Designing a minibinder against enoyl-CoA hydratase

The target was enoyl-CoA hydratase, with this sequence: MKEVAYADLAGLVGQELGVSDWVEVTQERVNLFAEATGDHQWIHVDVERATKEIGGPIAHGFLTLSLIPMLGAGILRVTGVTRGINYGCDKVRFTGMVRVGKRVRMRQKLVSVEPKAGGLQMKNECTIEIEGEERPACVAETISVIYGA

The starting binder had this sequence: VSVETNVALMDARNAAMELGYDLLDENPDEDNSELLAAMGELQQFFRDGITVEDKIERLARFGRAAQRVIERQ

In silico complex, binder last:
Amino acid sequence: MKEVAYADLAGLVGQELGVSDWVEVTQERVNLFAEATGDHQWIHVDVERATKEIGGPIAHGFLTLSLIPMLGAGILRVTGVTRGINYGCDKVRFTGMVRVGKRVRMRQKLVSVEPKAGGLQMKNECTIEIEGEERPACVAETISVIYGA
Amino acid sequence: VSVETNVALMDARNAAMELGYDLLDENPDEDNSELLAAMGELQQFFRDGITVEDKIERLARFGRAAQRVIERQ
């Protein structure tokens, strides 16, 4: 895990901050996400049909995006931060399908750090990689605003 | 239609979407309505009633839309 003080964060702009550990995308996780969102499309939750027709169930695209906060927790720690806001995303591209049973990880690159509302706006390019595949599941530009003491 | 054929169509659809995103990013101020419509059809690839023939036709529509964007570059 990379650690940086709030005042030194801008010095990391343009760098790859790190890569998370692998996390398995289980059928249980997909089923919970389906219940939480109401997205019960057969490609995600109908294991028999998905196996027969497409070789196995696949995760929701939005599930892969939603994993970013968890995956990012092991990549960068900014010290001297009193509060932070998950501000949003600029771009989100769902570029590949994650089959249930595959592992995913996040590669994070710090794109920019800019003053915003008395704090610092961080923009990160977050690439959700799929074990054994070149095409990522998701590429997202995430935006957070953090505040120092 | 075999599982292998359906998996190959999934792979082709995913590659097309990636190219579509790149073309949109490279041409932000152009009229991309045809490309966006074709990409939208690819997003609906697994709806009930979408046949293999329909999937192939959607990929072909994408190819034509992408070609027109590339020719303007």

The structures and binding effects described here may be plausible, but all were computed and none was measured.

Trial 1. The first substitutions were M to Q at position 10 and R to Q at position 13, both in the binder's first helix. The variant was predicted to bind worse than the starting design. It traded a hydrophobic side chain and a positive one for neutral amides, but neither design had a reliable placement on the target, so no contact explained the difference.

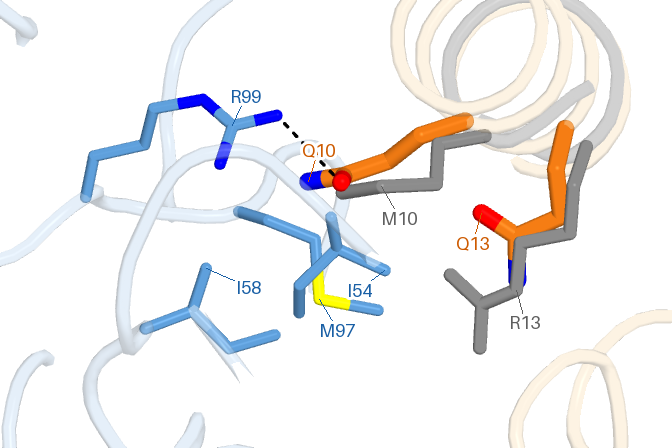
M to Q at position 10 and R to Q at position 13 are shown with target I54, I58, M97 and R99, with old side chains gray, new ones orange and target residues blue. Here and below, any dashes link polar atoms that lie close in one sampled model; the text follows the consensus of the predictions, so the two can differ.

Trial 2. Changing E to Q at position 18, further along that helix, was predicted to be neutral. It removed a negative charge while preserving the side chain's shape. The binding arrangement remained uncertain, and the starting design was kept.

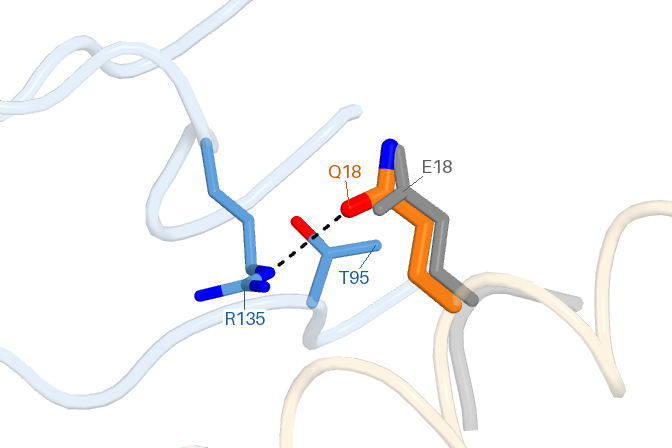
E to Q at position 18 is shown with target T95 and R135.

Trial 3. Three substitutions in the first helix, N to K at position 6, V to W at position 7 and A to W at position 15, together came out behind in the prediction. They added a positive charge and two bulky rings, but without a trustworthy model of the complex none could be singled out. All were dropped.

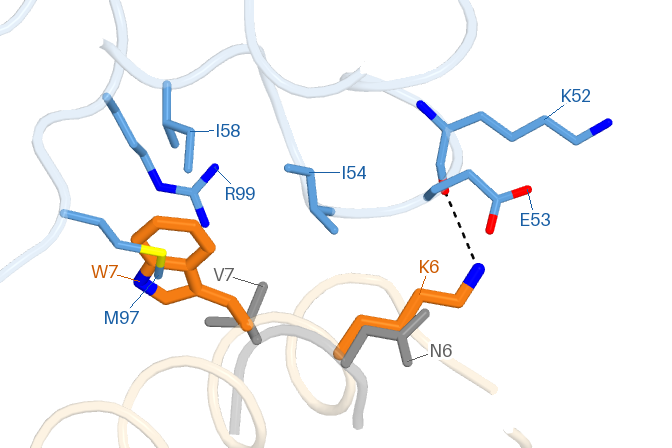
V to W at position 7 and N to K at position 6 are shown with target K52, E53, I54, I58, M97 and R99.

Trial 4. In a binder loop, F to M at position 46 made no appreciable difference to predicted binding. A flexible hydrophobic chain replaced a rigid ring, the binder still found no definite position, and the substitution was not retained.

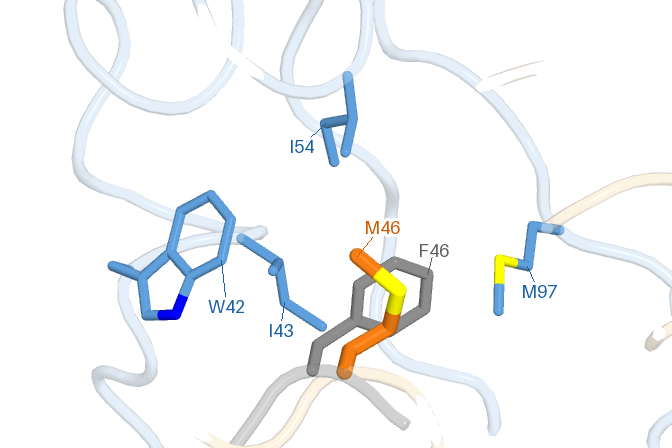
F to M at position 46 is shown with target W42, I43, I54 and M97.

Trial 5. A to R at position 15 and Y to S at position 21, in the first helix, were combined with D to P at position 48, in the loop. This set was expected to hurt binding. It changed charge, removed a ring and constrained the backbone, with no dependable contacts to show which mattered. The starting design stayed in place.

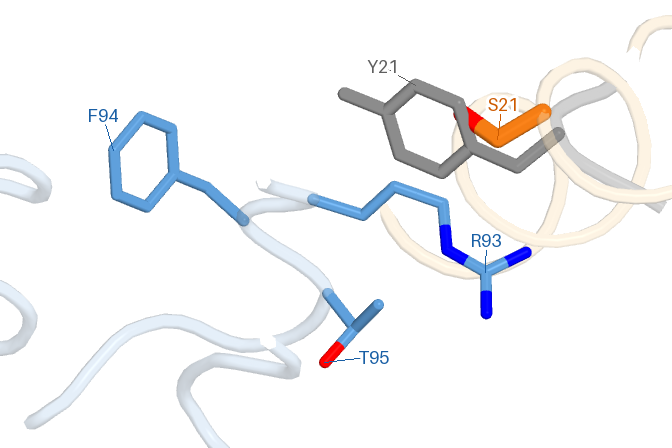
Y to S at position 21 is shown with target R93, F94 and T95.

Trial 6. With N to S at position 14, in the first helix, the design was predicted to bind better. A credible complex now emerged, with S14 resting against R135 in a target loop. The smaller side chain may have allowed the helix to approach more closely. This became the best design so far.

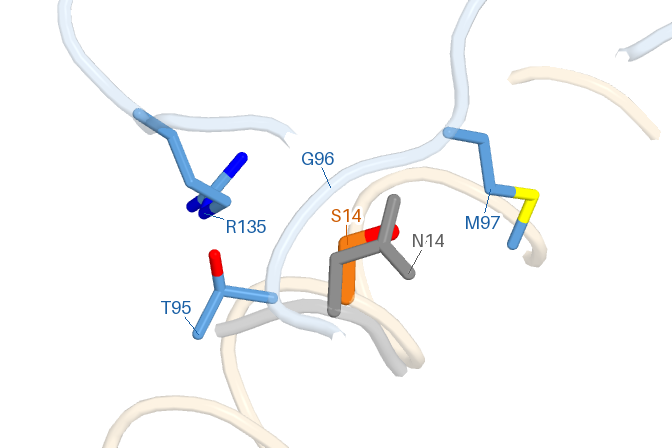
N to S at position 14 is shown with target T95, G96, M97 and R135.

Trial 7. E to Q at position 18 and F to M at position 46 were next tried together, and came out level in the prediction. E18 had formed a salt bridge with target R135, whereas Q18 lay against target T95. F46 had contacted target I43 and M97 and made a backbone hydrogen bond with target W42, whereas M46 contacted I43 and I54. Binder Y21 also gained a backbone hydrogen bond with target R93. These gains and losses may have balanced, and neither substitution was kept.

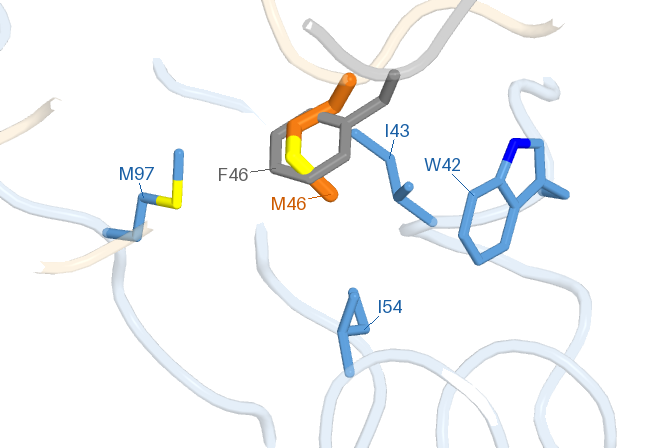
F to M at position 46 is shown with target W42, I43, I54 and M97.

Trial 8. S to R at position 14 was predicted to be deleterious. Where serine had sat against target R135, arginine left the binder with no clear placement. A long, positive side chain probably crowded this spot and may have repelled R135, consistent with the earlier advantage of serine over the larger asparagine. S14 stayed.

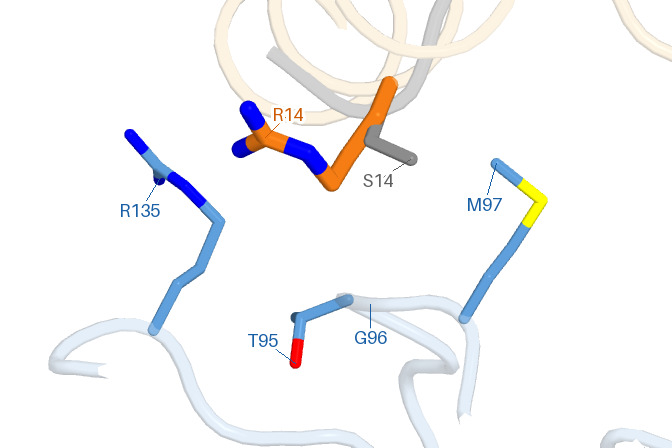
S to R at position 14 is shown with target T95, G96, M97 and R135.

Trial 9. The pairing of M to H at position 10 with F to L at position 46 was predicted to bind worse. Binder M10 had nestled against target I54 and M97, and F46 against I43 and M97, but the variant could not be placed reliably. A polar histidine may have suited this hydrophobic patch poorly, although leucine's different shape could also have contributed. Both were discarded.

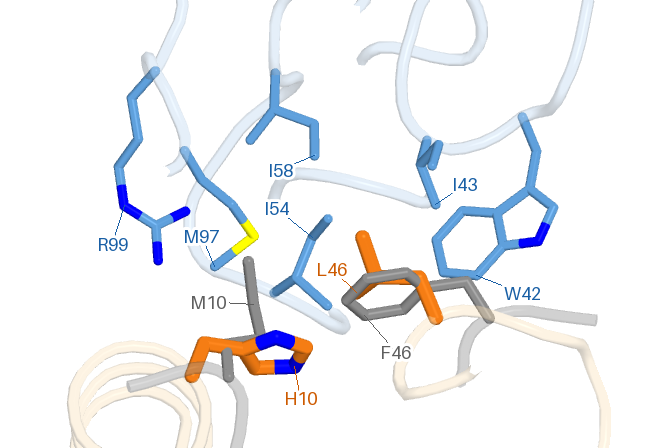
F to L at position 46 and M to H at position 10 are shown with target W42, I43, I54, I58, M97 and R99.

Trial 10. This trial combined S to H at position 14, Y to S at position 21 and F to Y at position 46, and it fell behind in the prediction. The well-defined complex disappeared. Histidine added bulk where S14 had met target R135, serine removed the ring that had covered target R93 and T95, and tyrosine added a hydroxyl where F46 had met hydrophobic residues. Any of these could have been responsible, and none was kept.

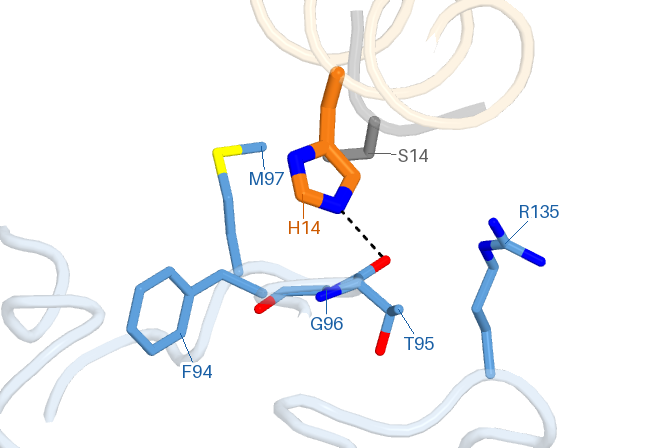
S to H at position 14 is shown with target F94, T95, G96, M97 and R135.

Trial 11. V to Q at position 3 and M to V at position 10, both in the first helix, were jointly expected to hurt. V3 had only grazed the target from T51 to G55, while M10 had reached I54 and M97. The variant had no convincing placement, perhaps because valine was too short to do methionine's job, though the two effects were not separated. The best design so far was unchanged.

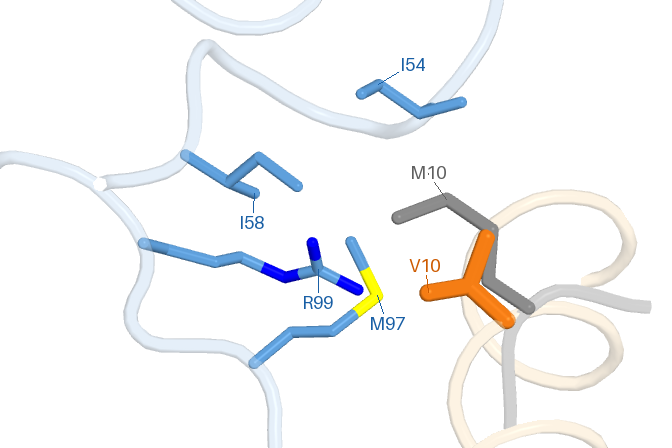
M to V at position 10 is shown with target I54, I58, M97 and R99.

Trial 12. R to W at position 13, A to Q at position 15 and F to M at position 46 came out far ahead in the prediction. R13 had contacted only target M97, but W13 spread across T95, G96 and M97, plausibly because a flat ring could lie over the loop at its glycine. Q15 settled against target R135, which A15 had scarcely reached. M46 lost the hydrogen bond with target W42 but added I54 to its contacts with I43 and M97. Elsewhere, binder S14 gained a hydrogen bond to the backbone of target T95, binder M17 met T95, and binder D48 met W42, while binder D25 lost a salt bridge with target K91. Broader packing probably explained the gain, but the credit belonged to the group, and all three were carried forward.

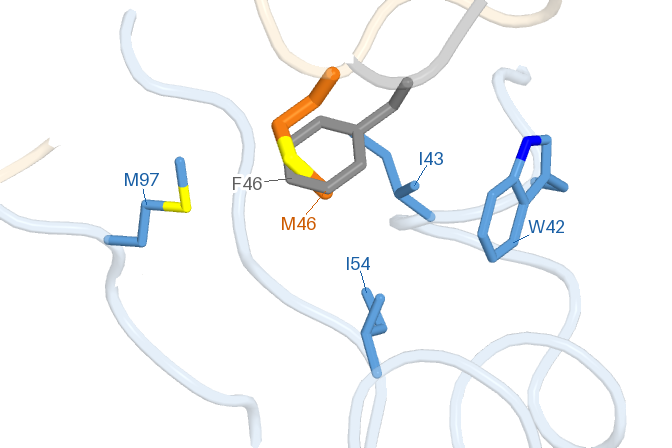
F to M at position 46 is shown with target W42, I43, I54 and M97.

Trial 13. E to Q at position 18, now with L to E at position 36 in the second helix, was predicted to be beneficial. Q18 gave up the salt bridge with target R135 but stayed against it, and binder S14 gained a hydrogen bond to that arginine. Position 36 had no consistent target contact before or after. Since Q18 had brought no predicted gain in earlier designs, either the new surroundings or an indirect effect of E36 may have mattered. Both substitutions entered the best design so far.

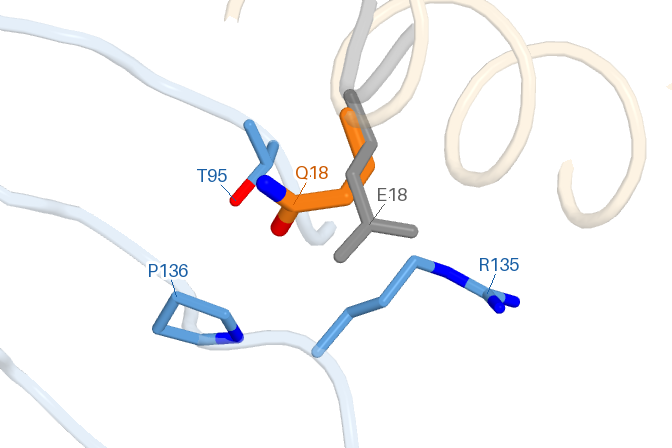
E to Q at position 18 is shown with target T95, R135 and P136.

Trial 14. A variant with V to I at position 3, N to Q at position 6 and M to A at position 46 was predicted to bind far worse. V3 had contacted target E53 and I54, but I3 moved to K52. N6 had hydrogen-bonded to the E53 backbone and leaned on I54, while the longer Q6 only brushed them. A46 kept target I43 but lost I54 and M97, and binder M10 lost I54 while gaining target R99. The shared hold on I54 seemed to have come apart, and the set was rejected.

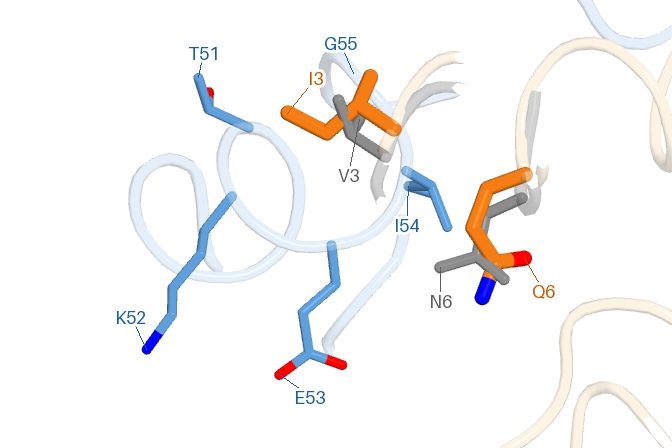
V to I at position 3 and N to Q at position 6 are shown with target T51, K52, E53, I54 and G55.

Trial 15. On its own, N to D at position 6 was expected to hurt greatly. D6 still touched target I54, but the hydrogen bond to the E53 backbone was gone. Aspartate matches asparagine in size yet cannot donate that bond, and its charge may have repelled E53. Binder V3 lost E53 and I54, and binder M10 again exchanged I54 for R99, while binder D25 regained its salt bridge with target K91. N6 thus appeared to position this end of the helix, and it was retained.

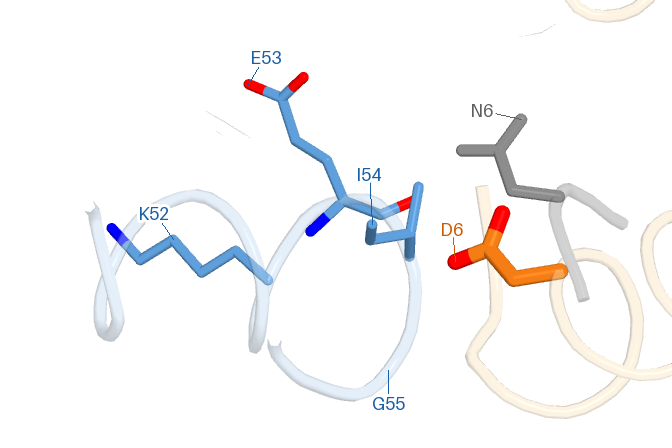
N to D at position 6 is shown with target K52, E53, I54 and G55.

Trial 16. W to N at position 13 with Y to H at position 21 finished far behind in the prediction. In place of the broad contact of W13 with target T95, G96 and M97, N13 barely reached M97. H21 kept target R93 but lost T95. Binder S14 lost its hydrogen bonds to T95 and R135, and binder V3 lost I54. New contacts from binder Q18 to T95 and binder D25 to K91 evidently did not compensate. The larger rings probably helped seat the helix, though their contributions were not separated, and both stayed.

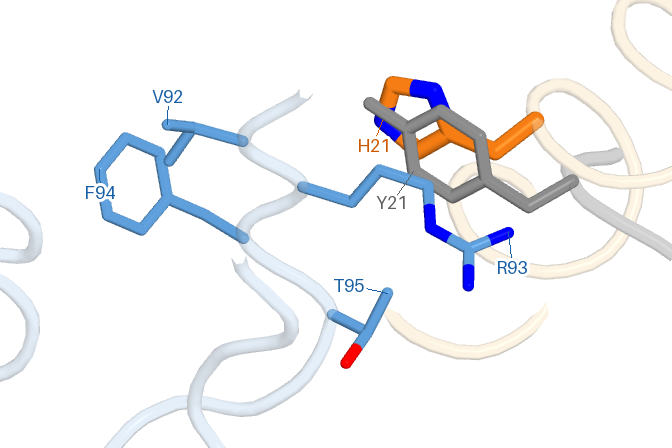
Y to H at position 21 is shown with target V92, R93, F94 and T95.

The best design overall came from trial 13 and was predicted to bind far better than the start, with a confidently modelled interface. It carried R to W at position 13, N to S at position 14, A to Q at position 15, E to Q at position 18, L to E at position 36 and F to M at position 46.

Its sequence was: VSVETNVALMDAWSQAMQLGYDLLDENPDEDNSELEAAMGELQQFMRDGITVEDKIERLARFGRAAQRVIERQ

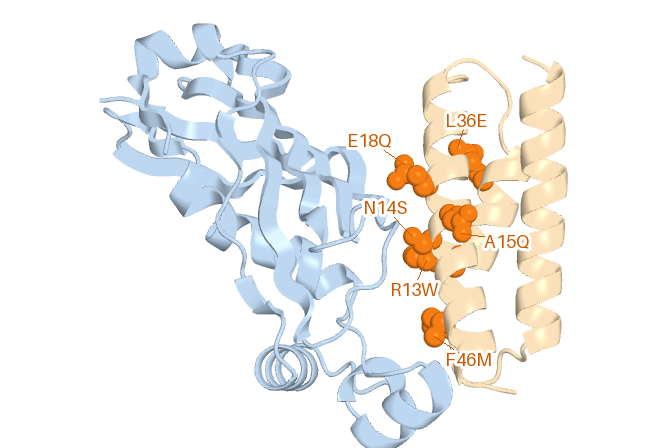
The whole final complex is shown with the target pale blue, the binder pale orange and the side chains that differ from the start as orange spheres.

For this target, the predictions favored hydrophobic cover of I43, I54 and M97, supplied by binder V3, M10 and M46, and large rings at binder positions 13 and 21 along target R93 to M97, with binder M17 also against T95. The clearest evidence concerned two polar positions: an asparagine at 6 to donate a hydrogen bond to the target E53 backbone, and a small serine at 14 to bond with the T95 backbone and R135. Binder Q15 and Q18 also lay against R135. Salt bridges joined binder D11, D25 and D48 to target R135, R93 and R49, respectively, though none was tested alone, and D48 also hydrogen-bonded to target W42. The predictions argued against a negative charge at binder position 6 and a bulky or positive side chain at 14. Less certainly, because the substitutions came in groups, they also disfavored shorter or more polar residues at 10 and 46 and the loss of the large rings at 13 and 21.